Student: The target is a GNAT family acetyltransferase from Flavobacteriaceae.

Target sequence: MTINLLTTENITVEMENQMVKLFKQLNPGLQLNPLAKIMEKKNQLSLVYCQEGDQIIGMASMCTYNVFSGSKGIVEDVVVDTAYRGRGLGRQLMEKLLTIAEQKGLTEVLLFTGNHRQSAIRLYTKLGFEKSQSGMYRLKLDQN

Starting nanobody, numbered sequentially along its chain: EVQLVESGGGLVQAGGSLRLSCVASGIDVKDHALAWYRQPPGNERDWVATIEDEITYYADSVKGRFTVSRDNAKNTLYLQMNSLEPEDTATYYCWDEADNIWGQGTLVTVSS

Predicted structure:
Amino acid sequence: MTINLLTTENITVEMENQMVKLFKQLNPGLQLNPLAKIMEKKNQLSLVYCQEGDQIIGMASMCTYNVFSGSKGIVEDVVVDTAYRGRGLGRQLMEKLLTIAEQKGLTEVLLFTGNHRQSAIRLYTKLGFEKSQSGMYRLKLDQN
Amino acid sequence: EVQLVESGGGLVQAGGSLRLSCVASGIDVKDHALAWYRQPPGNERDWVATIEDEITYYADSVKGRFTVSRDNAKNTLYLQMNSLEPEDTATYYCWDEADNIWGQGTLVTVSS
Repeated sequence: MTINLLTTENITVEMENQMVKLFKQLNPGLQLNPLAKIMEKKNQLSLVYCQEGDQIIGMASMCTYNVFSGSKGIVEDVVVDTAYRGRGLGRQLMEKLLTIAEQKGLTEVLLFTGNHRQSAIRLYTKLGFEKSQSGMYRLKLDQN
Repeated sequence: EVQLVESGGGLVQAGGSLRLSCVASGIDVKDHALAWYRQPPGNERDWVATIEDEITYYADSVKGRFTVSRDNAKNTLYLQMNSLEPEDTATYYCWDEADNIWGQGTLVTVSS
């Protein structure tokens, strides 16, 4: 079992098919962006994935951006295949993203998690995350 | 300091039952993902079972025979092992995911 960074050099059609199937476990009704779009150079994405043999069993993403107040990352789309949950793969994926964050010189990394997910909150706290004083406000933009 | 201490291992005949305990200190077991792993003699450590946020997970090799549970008042994780087979012979460890801390292990020997 290995955890790797997705690059334009290591992408295959089979990998994309597996990632799409894996993501649909998280949100089966969502229309997904194509992998080519999210891997565009301008989209500063770090996507890490976990393999058992040739099977992709987990993935997590971090987008990075620079603003006057810092170089920041936000973690998105963390998913572990239901058959492989409970084995600490979420921790390993997060640790890989945080290593990449350090290598990129980021000043902070953000994530959102449900308040009821006590085990996940404990993991993130141990990894160095703190609950923010700032709230999150969402405006959904419809695409007709 | 987080510590995990396993107990309850021993020698049991095939078909028998055994209950392992893992007493935790430095954490509340109700708030952590906790797992049992086992290391057969001369082999790598294998995942057995996990309890996380009231959800339990089991390796295919132990489903229906083993039950993971916890007692929050005693701050203790349990592994009830039924219908034991010689292949279940191993040192059993508990693991706290958030702290990445292991116990010292307890040996289970299943004789034919």

Tutor: Every structure and binding outcome here is a computed prediction, plausible but not measured.

Student: The binder's Ala33 makes a backbone hydrogen bond to target Ser119. Does A33E strengthen the binder's hold?

Tutor: No, predicted binding gets weaker. The mutant has no reliable placement on the target, so its contacts are unknown. A long, charged side chain may not suit this spot.

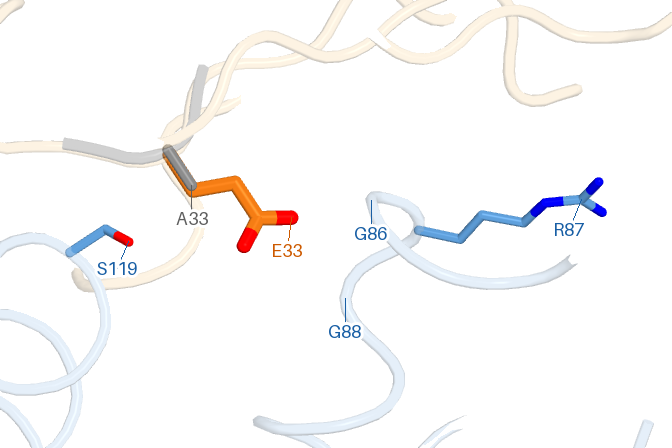
A33E near target Gly86, Arg87, Gly88 and Ser119, with the old side chain gray, the new one orange and target residues blue. Only one of the repeated predictions is pictured each time, with dashes for its possible hydrogen bonds; a bond that most other predictions lack is treated as absent in the text.

Student: The binder's Asp53, in CDR2, rests against target Ser119 and hydrogen-bonds to its side chain and backbone. How's binding affected by D53H?

Tutor: Negatively, the model predicts, and no clear pose emerges. A bulky ring probably cannot reproduce the hydrogen bonds of aspartate's compact carboxylate.

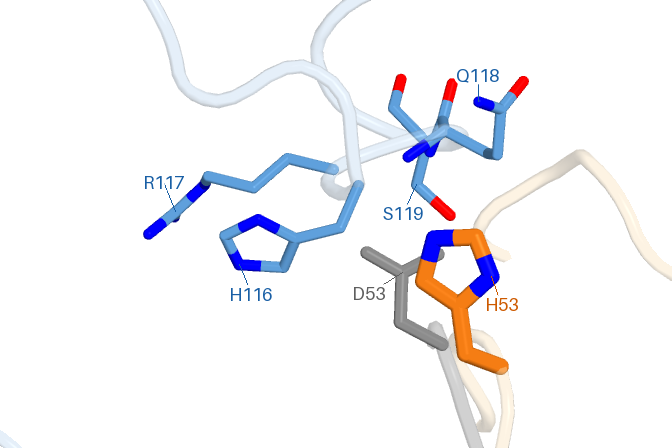
D53H laid onto the earlier design's pose, near target Arg117, Gln118 and Ser119.

Student: D53E keeps the charge of that Ser119 partner. How does its affinity compare with the working design's?

Tutor: It is predicted to fall short, with an uncertain pose. Charge alone seems insufficient, since one extra methylene may carry the carboxylate out of hydrogen-bonding position.

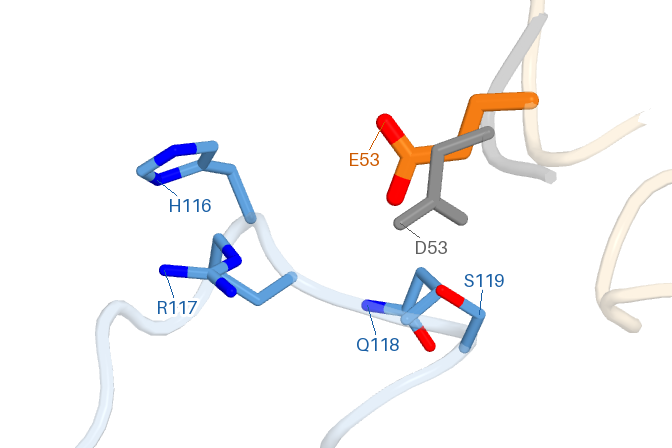
D53E with target Arg117, Gln118 and Ser119.

Student: D53Y replaces the same aspartate, while E97P replaces a CDR3 glutamate lying against target Gly88 and Arg91. Does the pair tighten binding?

Tutor: No, computed binding weakens, and the new contacts are unresolved. Tyrosine could disrupt the Ser119 bonds and proline could distort the loop, but their effects can't be separated.

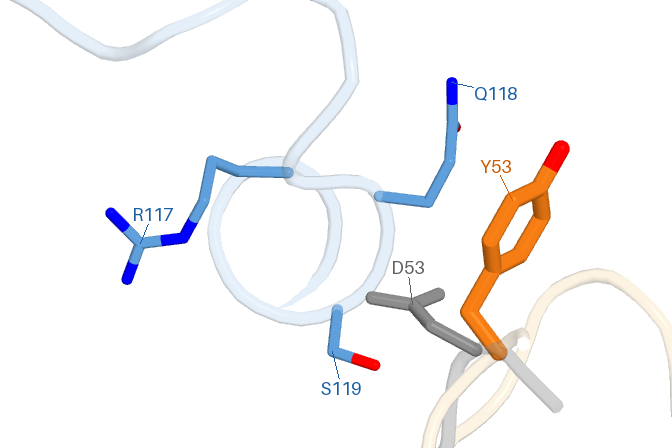
D53Y with target Arg117, Gln118 and Ser119.

Student: The binder's Glu52 touches target Ser119. Its Ala98 touches target Arg122 and makes a backbone hydrogen bond to target Arg91. How do E52L and A98W together affect binding?

Tutor: Negatively, in the prediction, which leaves the binder's position in doubt. Tryptophan may be too large for the space between the target's arginines, though the leucine could also be responsible.

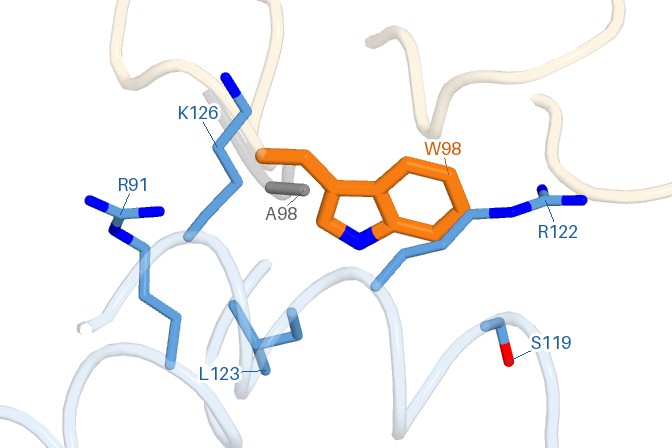
A98W with target Arg91, Arg122, Leu123 and Lys126.

Student: A98N changes only that alanine between the arginines. How does this mutant compare with the working design?

Tutor: Its expected affinity is lower, with no dependable pose. Perhaps even a modestly larger side chain keeps the binder's backbone from approaching target Arg91.

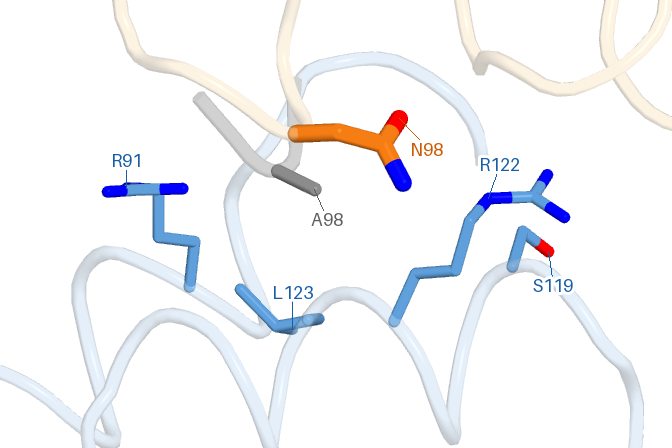
A98N with target Arg91, Ser119, Arg122 and Leu123.

Student: In CDR2, Thr50 touches target Gly86 and hydrogen-bonds to its backbone, while Tyr57 lies against target Arg85 and Gly86. Do T50Y and Y57L strengthen the hold?

Tutor: No, modelled binding gets weaker, and no trustworthy arrangement appears. The new tyrosine might crowd the target's loop, or leucine might cover it less well than a flat ring does.

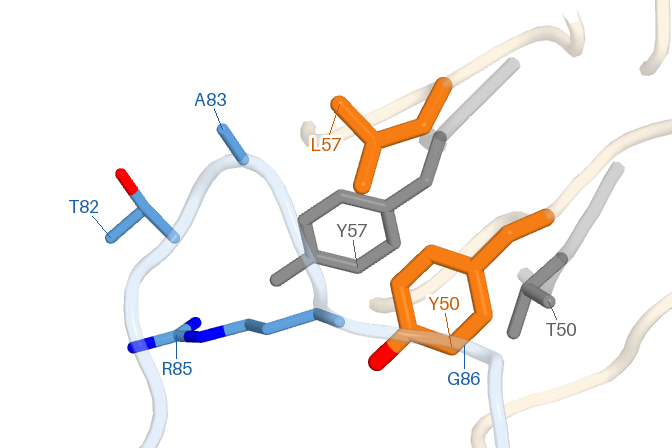
T50Y and Y57L with target Thr82, Arg85 and Gly86.

Student: How's binding affected by D53N with Y57H, which alter the partners of target Ser119 and of that same loop?

Tutor: Negatively, by prediction, and the pose is again unsure. Asparagine keeps aspartate's shape without its charge, and histidine offers a smaller, more polar ring. Either swap could account for the loss.

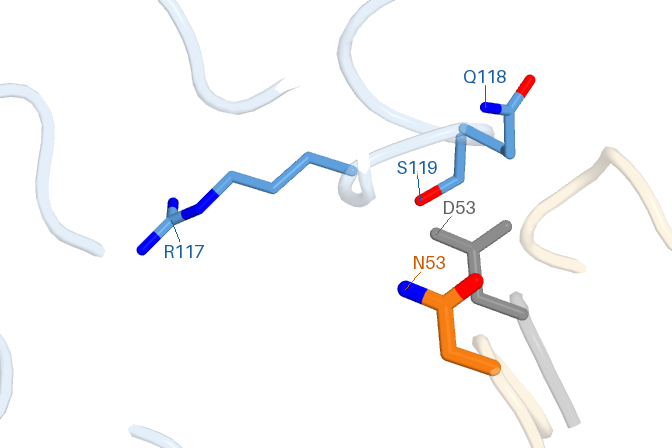
D53N with target Arg117, Gln118 and Ser119.

Student: In CDR1, Asp31 leans on target Arg122 and forms a salt bridge with it. How does D31G, combined with T50G at the contact with target Gly86, compare with the working design?

Tutor: It outperforms it in predicted affinity, so both swaps carry forward. Gly31 hydrogen-bonds to target Arg122 through its backbone, while Gly50 only grazes target Gly86. Elsewhere, the binder's Tyr37 and Glu97 gain hydrogen bonds to the backbones of target Arg87 and Arg91, respectively, and its Asn100 meets that Arg91. The binder's Glu52 and Asp53 stop packing against target Ser119, although Asp53 keeps its hydrogen bonds.

Removing the side chains may let the binder settle differently against the target's loop, but neither swap can be credited alone.

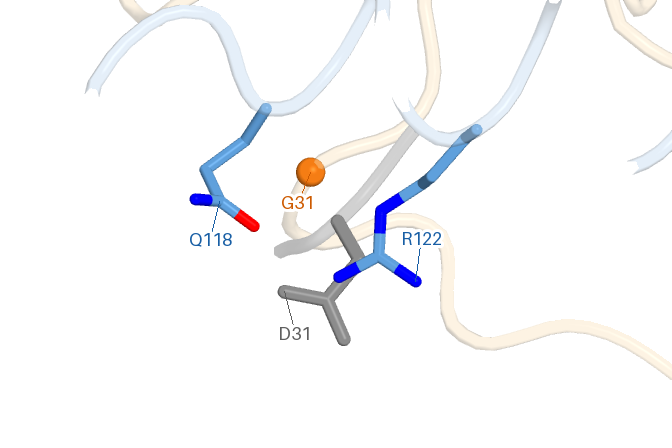
D31G with target Gln118 and Arg122.

Student: The binder's Ala35 just brushes target Gly86, and its Asp53 still bonds to target Ser119. Do A35Y and D53L strengthen binding?

Tutor: No, predicted binding gets much weaker, with no convincing pose. Leucine's side chain cannot form those hydrogen bonds, and tyrosine may crowd the target's loop. Both could contribute.

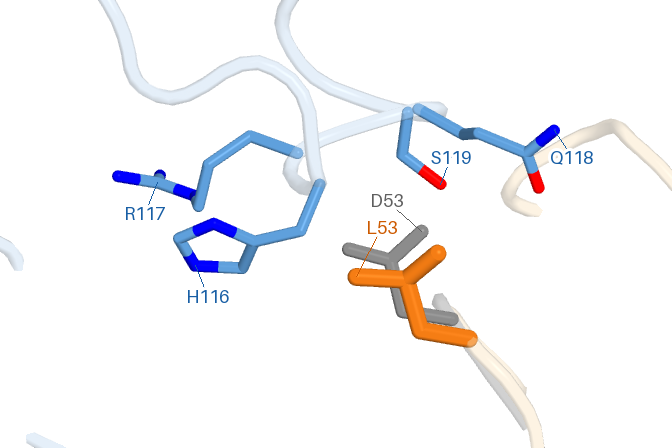
D53L with target Arg117, Gln118 and Ser119.

Student: Ile55, in CDR2, has no lasting contact with the target. How's binding affected by I55N?

Tutor: It isn't, really, in the prediction, so the working design keeps isoleucine. Asn55 makes no consistent contact either. The binder's Gly31 gains a backbone-to-backbone hydrogen bond with target Ser119, while its Asn100 loses touch with target Arg91, and these changes may offset each other.

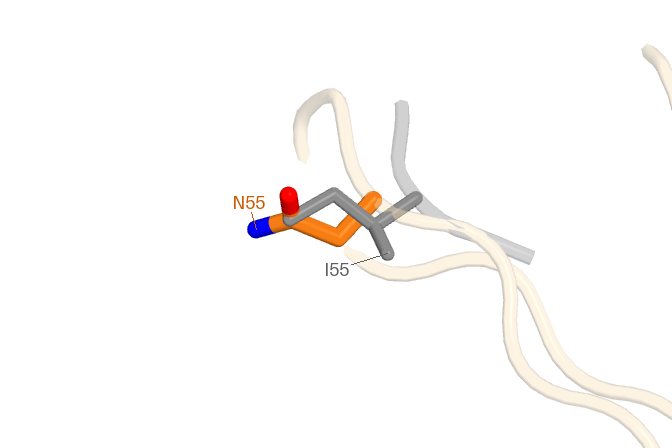
I55N, with no target residue close enough to be drawn.

Student: The binder's Ala98 now touches target Arg122 and Lys126 and keeps its backbone bond to target Arg91. How does A98T compare with the working design?

Tutor: It falls far short in computed affinity and cannot be placed with confidence. As with asparagine and possibly tryptophan, the likely trouble is size, here from a branch right beside the backbone.

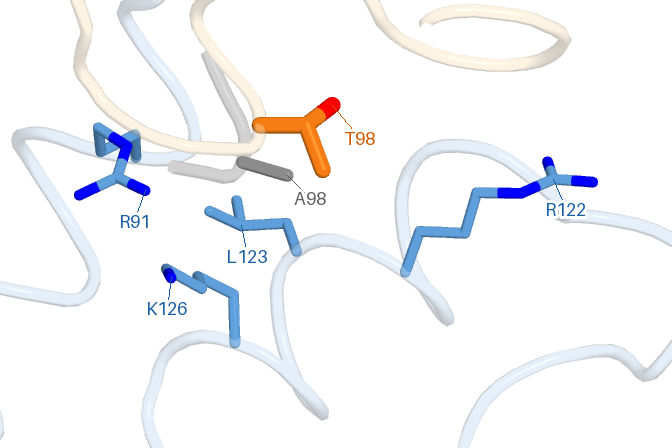
A98T with target Arg91, Arg122, Leu123 and Lys126.

Student: Next along CDR3, Asp99 lies against target Lys126 in a salt bridge. Does D99P strengthen the hold?

Tutor: No, binding is predicted to get much weaker, and the contacts can't be read reliably. Proline removes the charge and restricts the backbone, and either might unseat CDR3.

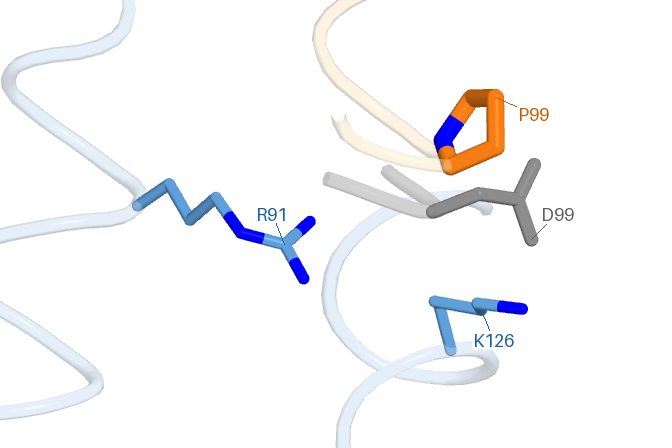
D99P with target Arg91 and Lys126.

Student: In the working design, Ala33 now scarcely reaches target Ser119. How's binding affected by A33L?

Tutor: Very positively, the model predicts, and the swap joins the working design. Leu33 nestles against target Gly86. The binder's Gly31 trades its bond to target Arg122 for a backbone-to-backbone bond with target Ser119, and the backbone of binder Lys30 takes over at Arg122. The binder's Glu52 also touches Ser119 again.

Glycine leaves the target's backbone exposed, and leucine plausibly covers it well. Glutamate has similar reach but would be costly to bury, which may explain the contrast, although that swap is made in a different background.

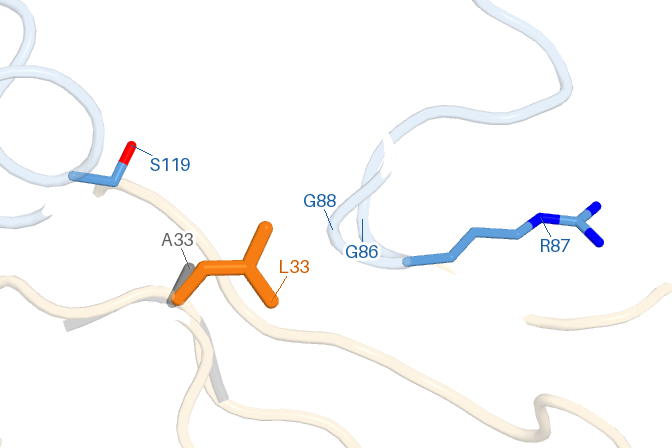
A33L with target Gly86, Arg87, Gly88 and Ser119.

Student: The binder's Ile55 still lacks a stable target contact. With Leu33 present, how does the I55N mutant compare with the working design?

Tutor: It outperforms it in predicted affinity, and the swap is kept. Asn55 has no persistent contact either, so the contacts don't explain the gain. The same swap can evidently fare differently once other positions change.

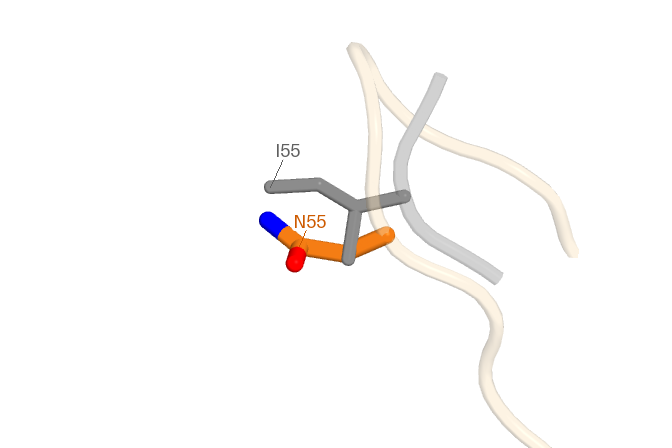
I55N, with no target residue near enough to show.

Student: Which design is best overall?

Tutor: The one carrying D31G, A33L, T50G and I55N. It is predicted to bind far better than the start, with a confidently modelled interface.

Final sequence: EVQLVESGGGLVQAGGSLRLSCVASGIDVKGHLLAWYRQPPGNERDWVAGIEDENTYYADSVKGRFTVSRDNAKNTLYLQMNSLEPEDTATYYCWDEADNIWGQGTLVTVSS

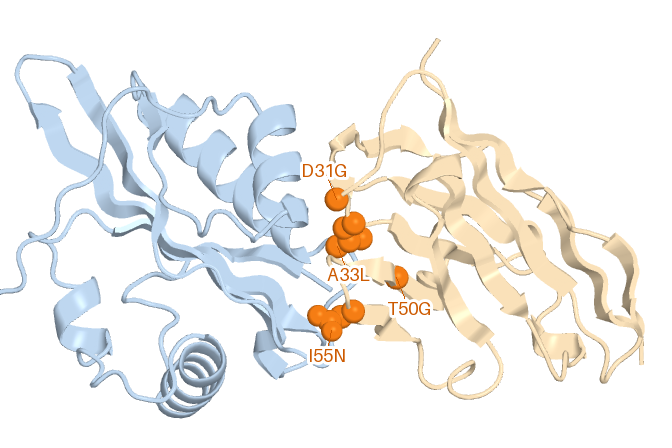
The whole final complex, with the target pale blue, the binder pale orange and side chains that differ from the start as orange spheres.

Student: What does this target want from a binder?

Tutor: The predictions favor close cover of the target's loop from Arg85 to Gly88 by nonpolar and aromatic side chains: the binder's Leu33, Trp47, Tyr57 and Trp95. Its framework residues Tyr37 and Trp47 also hydrogen-bond to that loop's backbone. Leucine at binder position 33 gives the clearest single gain, while glycines at 31 and 50 help as a pair, and Asn55 helps only in the design with Leu33.

Along the target's helices, they favor well-placed polar groups. The binder's short, acidic Asp53 and the backbone of its Gly31 hold target Ser119, while its Lys30 backbone and His32 meet target Arg122. In CDR3, Glu97 and a small Ala98 engage target Arg91, and Asp99 pairs with target Lys126.

On the binder, they argue against glutamate at 33, replacing Asp53, enlarging Ala98 and proline at 99. Proline at 97, tyrosine at 35 or 50, leucine at 52 and replacing Tyr57 are suspect too, but each appears only alongside another swap.